Scientist: This site mixes greasy strand side chains and backbone hydrogen-bonding groups with charged loops, so a binder must cover nonpolar surface without stranding polar groups away from water. The target is a ribosomal RNA methyltransferase FtsJ domain-containing protein from Actinomycetota, possibly just one domain of it.

The target sequence is: MIALDVGHGQLHPRLRADPRVTVLERVNARELRELPFAPELVTCDVSFIGVRTALPPALALAAPGWQALVLVKPQFEAGRAESPKGVVRDPAVRRRVLSEVARAAPEWGAEVAGVVDSGLPGPKGNREFFLHLVNRERPENPDELERWIEDATR

The starting minibinder, of 64 residues, is: MSDEEVFEKHLRHLRRMREVMGEKGLDVDPEVFDNAIEVLEEILKGVSSSDSSKPTILIIKGRR

Here is the predicted structure of the unmutated complex.
């Protein structure tokens, strides 16, 4: 397992000693160029930097047939006027943000397999959403995509 | 946030999505999620696995 961009010197010594854990310190996700092995699953929880900036370098290094679980945080994807005091409350903003991120998935070799409310709100009560991505040779988002987005953001 | 807290947060994410996959009957094989959840649980508990077939997972933590 690879852990990218975790905090310096904060890893518990037992976790650092586990042979299943590889920590990549001081590596910016958007500048990622290599990994010690090709991941089969990518999980992404980024703040401040957008998903469309942080995620693609890692997906380009993933094993064919990869899946990803992506936490979309509207407060970090939306414009400043749309997230007053760091909170996005407008369902229409949430839908637009999700649609913009989800529609980029084919550019990454992926299609969206699911869109859901995470059920795990951020520290300020922001609603955050999962995108489930699946790697395909000919990626095409489903016709249901916008309905899934509407249902998740309701 | 410590690295342990990052792993715990991503474990919660995987568990939550895996639950949704079961509820909605999604046509995507959940095996990689099940294996990832198991590996993360073992790592967090400090338990060694005798199974040499481990999923390869990348966890991306947000920073600028």
């Amino acid at each position: 397992m690879i852990a990218l961009d975790v905090g310096h010197g904060q890893l518990h010594p037992r976790l650092r000693a586990d042979p299943r854990v590889t920590v990549l310190e001081r590596v910016n996700a958007r500048e990622l160029r290599e990994l010690p092995f090709a991941p089969e699953l990518v999980t992404c929880d980024v703040s401040f930097i957008g998903v469309r900036t942080a995620l693609p370098p890692a997906l380009a290094l993933a094993a064919p047939g990869w899946q990803a679980l992506v936490l979309v945080k509207p407060q970090f994807e939306a414009g400043r006027a749309e997230s007053p005091k760091g909170v996005v409350r407008d369902p229409a903003v949430r839908r637009r943000v999700l649609s913009e991120v989800a529609r980029a998935a084919p550019e990454w070799g992926a299609e969206v397999a699911g869109v859901v409310d995470s059920g795990l709100p951020g520290p300020k009560g922001n609603r955050e959403f999962f995108l489930h991505l699946v790697n395909r040779e000919r990626p095409e988002n489903p016709d249901e995509l916008e309905r899934w987005i509407e249902d998740a953001t309701r | 946030m410590s690295d342990e807290e990052v792993f715990e947060k991503h474990l919660r994410h995987l568990r939550r999505m895996r639950e949704v996959m079961g509820e909605k009957g999604l046509d995507v094989d959940p095996e990689v999620f099940d294996n990832a959840i198991e590996v993360l649980e073992e790592i967090l508990k400090g338990v060694s696995s005798s199974d040499s077939s481990k999923p390869t997972i990348l966890i991306i933590k947000g920073r600028r």

How do they meet?

Colleague: Every structure and binding effect here is predicted; none is measured. The binder uses two helices and a strand. Its first helix reaches target Leu15, Asp45 and Phe130, and its second lies against target Arg20, Leu41 and Gln67. Its strand pairs with target Ile2 and Leu4 along one edge and target Leu41, Thr43 and Asp45 along the other. This design is the current lead until a variant beats it.

Scientist: Does the binder's p.Met21Trp variant outperform the current lead?

Colleague: No, it is predicted to underperform badly. In the first helix, methionine and tryptophan both rest against target His132. The rigid indole may fit less comfortably than a flexible chain, but the contacts don't explain so large a drop.

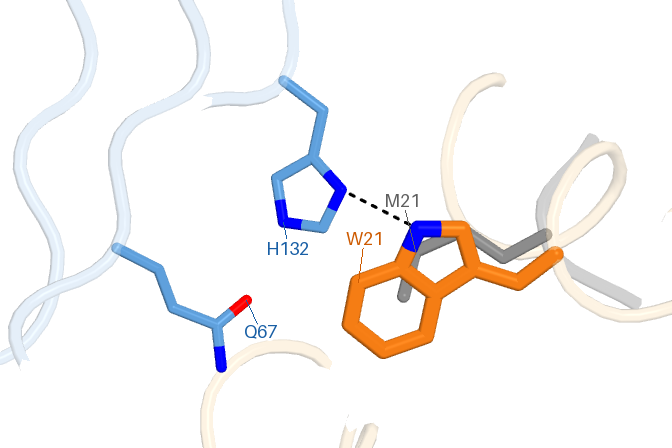
The p.Met21Trp replacement is shown with target Gln67 and His132, with the old side chain gray, the new one orange and target residues blue. The close-ups each come from a single predicted structure, whose polar contacts are dashed; the text follows the consensus of the predictions, so the two can differ.

Scientist: Is the binder improved by p.Ser2Arg?

Colleague: It appears not; predicted binding hardly changes. The serine, in the loop before the first helix, only grazes target Gln10, and arginine finds no lasting partner for its charge.

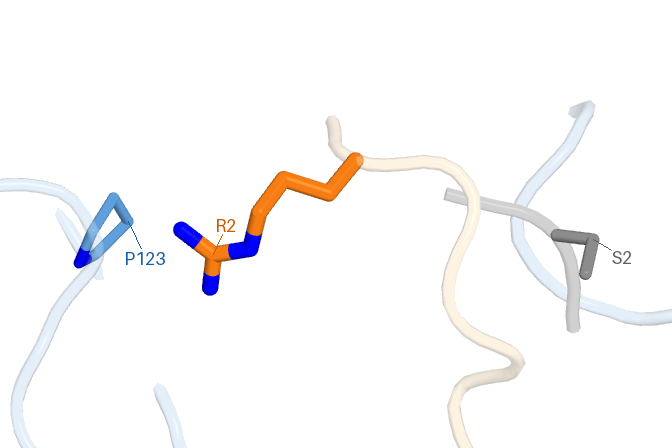
The p.Ser2Arg replacement is shown with target Pro123, the old binder laid onto the new pose.

Scientist: Does p.Leu58Ile bind more tightly than the current lead?

Colleague: No, modelled binding is essentially unchanged, although the pose shifts. This strand leucine pairs with the backbone of target Leu41 and Thr43. Isoleucine pairs with target Met1 and Ala3 instead, trading side-chain neighbours such as target Leu35 and Val42 for Leu24 and Phe37. One nonpolar setting seems to substitute for another.

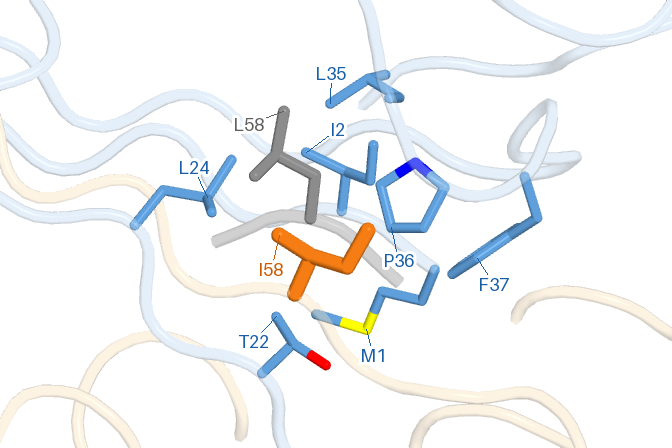
The p.Leu58Ile replacement is shown with target Ile2, Leu24, Leu35 and Phe37, the old binder superposed on the new pose.

Scientist: Does p.Glu42Ala with p.Leu44Phe outperform the current lead?

Colleague: No, it falls far behind in the prediction. In the second helix, alanine gives up the glutamate's salt bridge to target Arg20, while phenylalanine keeps the leucine's backbone hydrogen bond to target Arg14. Binder Phe7 also loses target Ala3 and Val21. The missing charge pair is a plausible cause, but the two replacements aren't separated.

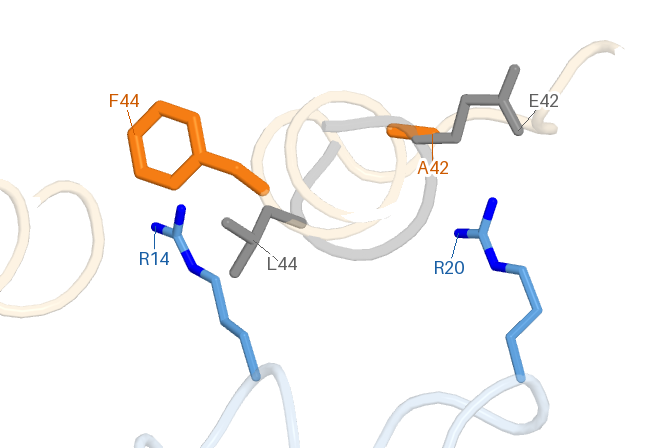
The p.Glu42Ala and p.Leu44Phe replacements are shown with target Arg14 and Arg20.

Scientist: Is the binder improved by p.Leu44Trp with p.Ile59Glu?

Colleague: It appears not; predicted binding worsens sharply. Tryptophan retains the backbone bond to target Arg14. In the strand, glutamate still touches target Met1 and pairs with Ile2 and Leu4, though burying a carboxylate there may be costly. Binder Phe7 again loses target Ala3 and Val21, so an aromatic at binder position 44 could also be disruptive.

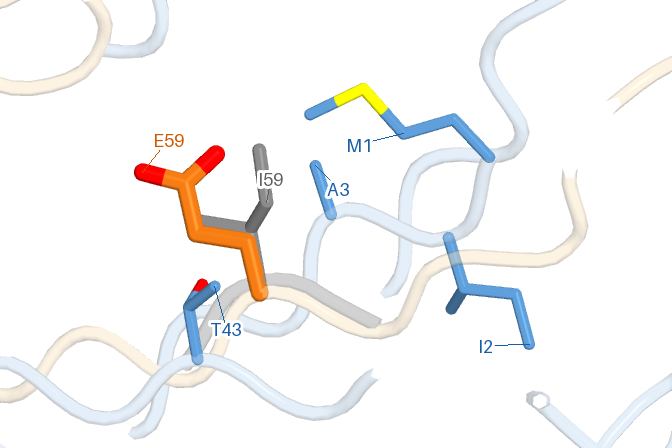
The p.Ile59Glu replacement is shown with target Met1, Ile2, Ala3 and Thr43.

Scientist: Does p.Ile60Lys with p.Arg64Lys bind more tightly?

Colleague: No, computed binding is about the same. The strand isoleucine sits against target Leu4, Val42 and Cys44 and pairs with Thr43 and Asp45, whereas lysine only skims target Leu4, Asp5 and Val6. At the binder's tail, faint contact with target Asn28 and Phe48 disappears. The contacts don't explain why these losses cost so little.

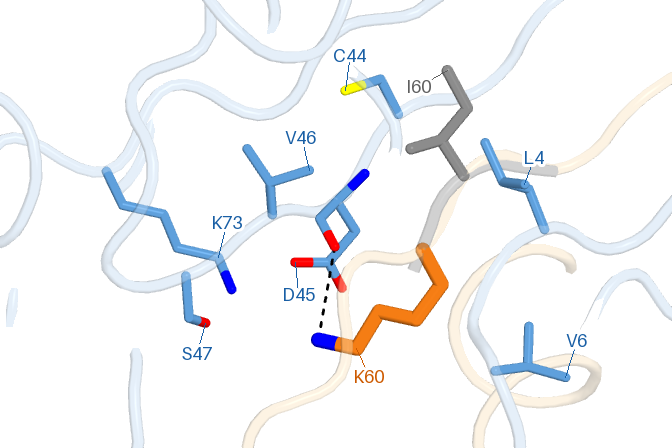
The p.Ile60Lys replacement is shown with target Leu4, Val6, Cys44 and Asp45.

Scientist: Does p.Ala36Phe with p.Ile59Arg outperform the current lead?

Colleague: No, it is predicted to do far worse. Beforehand, the second-helix alanine just brushes target Leu41, and the isoleucine lies against target Met1. The variant cannot be placed reliably, so its contacts are unknown. Crowding by phenylalanine or another charge at binder position 59 might be responsible.

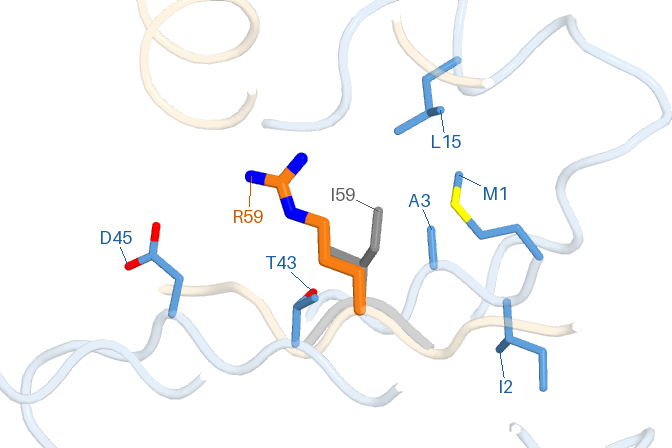
The p.Ile59Arg replacement is shown with target Met1, Ile2, Ala3, Leu15, Thr43 and Asp45.

Scientist: Is the binder improved by p.Ile43Tyr?

Colleague: It appears not; expected binding stays level. The second-helix isoleucine touches target Met1, Arg20 and Val21. Tyrosine keeps target Val21, meets Asp18 and hydrogen-bonds to Arg16. Binder Asp3 and Glu4 gain salt bridges to target Arg16, but backbone bonds to target Arg14 go, so gains and losses may cancel.

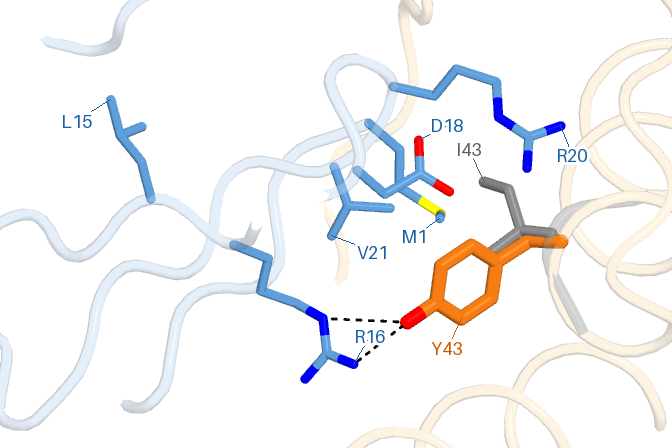
The p.Ile43Tyr replacement is shown with target Met1, Arg16, Asp18, Arg20 and Val21.

Scientist: Does p.Ser2Lys bind more tightly than the current lead?

Colleague: No, predicted binding is essentially unchanged. Like arginine, lysine gives up the serine's glancing contact with target Gln10 and settles on nothing else. Its charge probably stays in water.

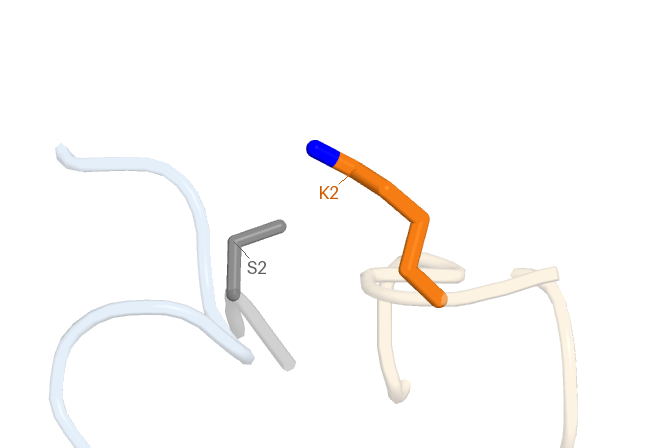
The p.Ser2Lys replacement is shown with the old binder laid onto the new pose and no target residue near enough to draw.

Scientist: Does p.Leu58Met outperform the current lead?

Colleague: No, they are predicted to perform alike. Methionine preserves the strand pairing and the contacts with target Ile2, Leu35, Pro39 and Ala58, exchanging Val42 for Leu4. Together with the isoleucine result, this suggests that several nonpolar shapes serve here.

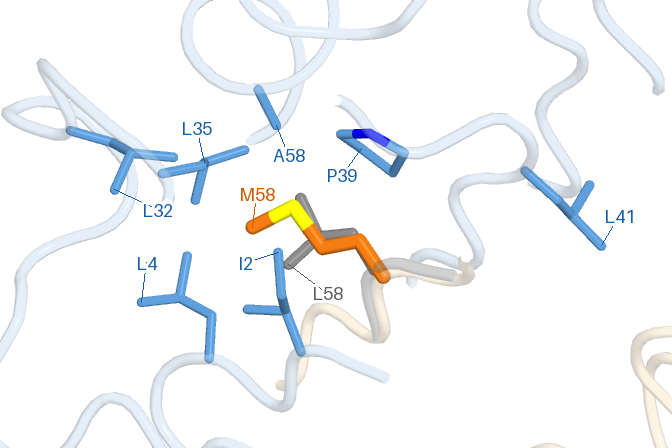
The p.Leu58Met replacement is shown with target Ile2, Leu4, Leu35, Pro39 and Ala58.

Scientist: Is the binder improved by p.Asp3Thr with p.Gly46Leu?

Colleague: It appears not; modelled binding is much weaker, and the pose moves. In the first helix, threonine touches target Leu11 as aspartate does. The loop glycine scarcely reaches target Arg14, while leucine makes a backbone hydrogen bond to it. Binder Phe7 loses target Val21, and binder His10 loses target Cys44. Removing either the charge or glycine's flexibility could unsettle the fit.

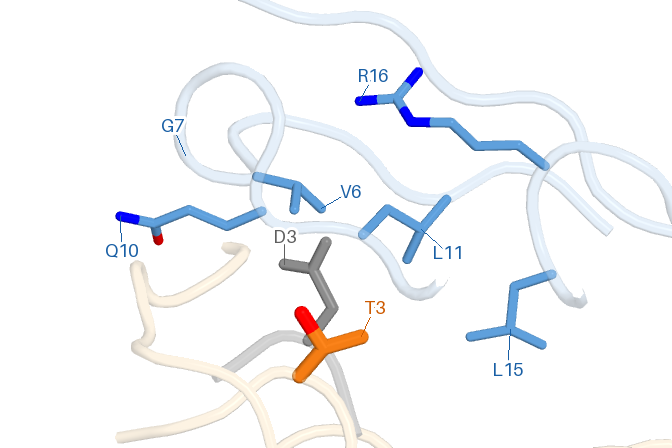
The p.Asp3Thr replacement is shown with target Gln10, Leu11, Leu15 and Arg16.

Scientist: Does p.Val20Ile with p.Thr56Lys bind more tightly?

Colleague: Yes, it is predicted to bind more tightly, and both replacements carry forward into the current lead. In the first helix, isoleucine keeps the valine's contact with target Val116, offering a little more nonpolar surface. In the strand, lysine loses threonine's side-chain hydrogen bonds to target Ala38 and Glu40, but keeps the backbone pairing, stays against target Phe37 and reaches Arg20. Binder Asp3 gains a salt bridge to target Arg16, although that also forms with p.Ile43Tyr without net benefit. Neither replacement can take the credit alone.

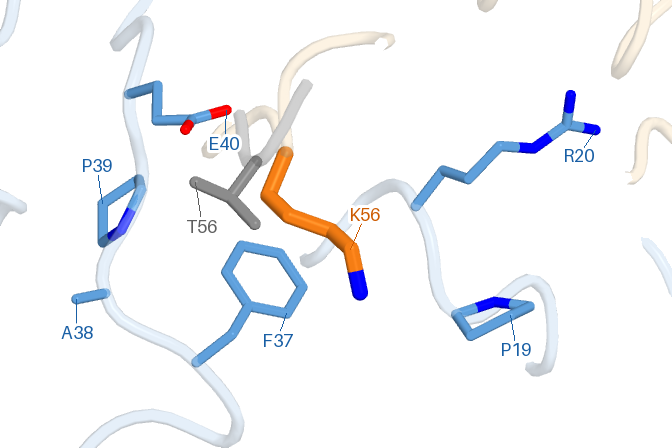
The p.Thr56Lys replacement is shown with target Arg20, Phe37, Ala38 and Glu40.

Scientist: Does p.Lys61His outperform the current lead?

Colleague: Yes, it outperforms in the prediction and becomes the current lead. With the previous replacements in place, this strand position already pairs with target Leu24 rather than Leu4. Histidine keeps that pairing and trades the lysine's contacts with target Val23 and Glu25 for Asp45. The compact polar ring may fit better beside that acid, though no salt bridge is modelled.

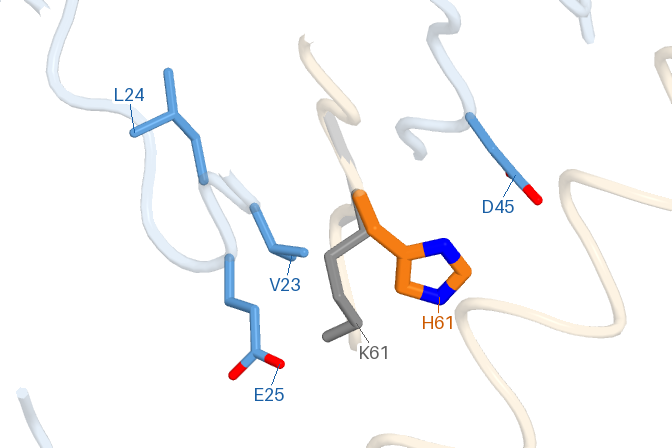
The p.Lys61His replacement is shown with target Val23, Leu24, Glu25 and Asp45.

Scientist: Is the binder improved by p.Ser2Tyr with p.Val32Lys?

Colleague: It appears not; predicted binding worsens. Tyrosine meets target Leu11 where serine meets Gln10. In the second helix, lysine stays by target Gln67 and hydrogen-bonds to the backbone of Gly65, but loses the valine's contact with target Leu41. Binder Asp3 also loses its salt bridge to target Arg16. Either loss might outweigh the new bond.

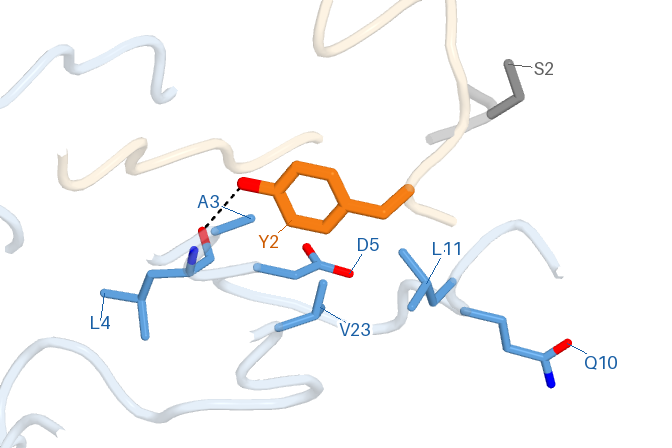
The p.Ser2Tyr replacement is shown with target Gln10 and Leu11, the old binder overlaid on the new pose.

Scientist: Does p.Leu26Phe with p.His61Ala bind more tightly?

Colleague: No, computed binding is weaker. In the loop between the helices, leucine touches target Trp148, whereas phenylalanine lies against target Gly114 and Val116. Alanine keeps backbone pairing with target Leu24 and adds Arg26, but loses the histidine's contact with target Asp45. That fits a useful role for histidine, though the loop change may contribute.

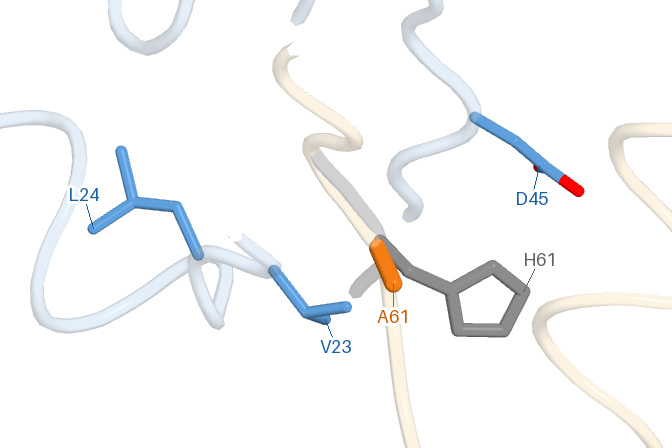
The p.His61Ala replacement is shown with target Val23, Leu24 and Asp45.

Scientist: Does p.Glu4Arg with p.Val32Leu outperform the current lead?

Colleague: No, they are expected to perform alike. In the first helix, arginine leans on target Leu15, which glutamate hardly reaches. Leucine keeps target Leu41 and Gln67 and adds Glu40. Losses elsewhere, including binder Leu26's contact with target Trp148, may offset these gains.

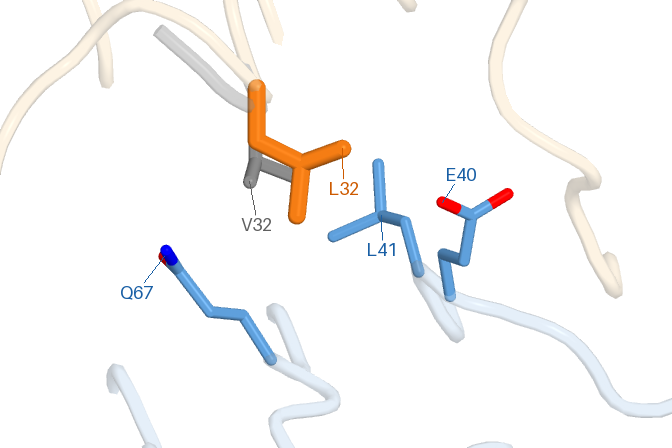
The p.Val32Leu replacement is shown with target Glu40, Leu41 and Gln67.

Scientist: Which design comes out best overall?

Colleague: The one carrying p.Val20Ile, p.Thr56Lys and p.Lys61His. Its predicted binding is far better than the starting design's, and its interface is modelled with confidence.

Its sequence is: MSDEEVFEKHLRHLRRMREIMGEKGLDVDPEVFDNAIEVLEEILKGVSSSDSSKPKILIIHGRR

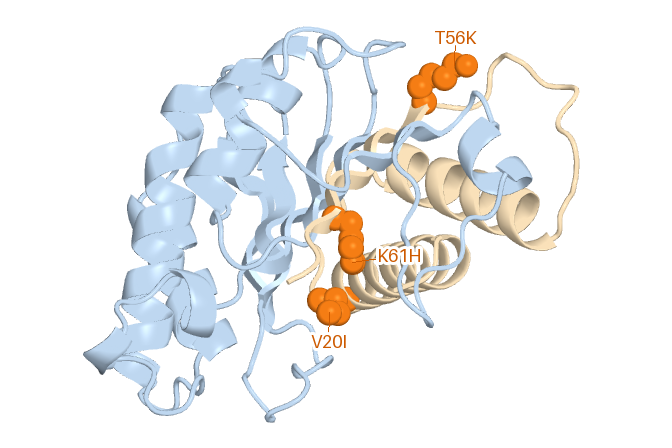
The whole final complex is shown with the target pale blue, the binder pale orange and the side chains that differ from the start as orange spheres.

Scientist: So what does this target want from a binder?

Colleague: The predictions favor a strand, binder residues 56 to 62, paired with target Arg20, Thr22 and Leu24 on one edge and target Leu41, Thr43 and Asp45 on the other. It has a nonpolar middle and histidine at position 61, the only replacement that helps in isolation. Lysine at binder position 56 and isoleucine at 20 are favored as a pair.

The helices supply nonpolar cover, with binder Phe7 against target Leu15 and Val21, binder Met17 and Ile20 against target Val116, and valine or leucine at binder position 32 against target Leu41. Binder Asp3, Lys9 and Glu42 complement the charges of target Arg16, Asp45 and Arg20, respectively. The roles of binder Phe7, Lys9 and Met17 rest on modelled contacts alone.

The predictions argue against tryptophan at binder position 21. With less certainty, because the replacements come in pairs, they also discourage charge at 59, aromatics at 36 or 44, lysine at 32, and giving up binder Asp3, Glu42, Gly46 or His61.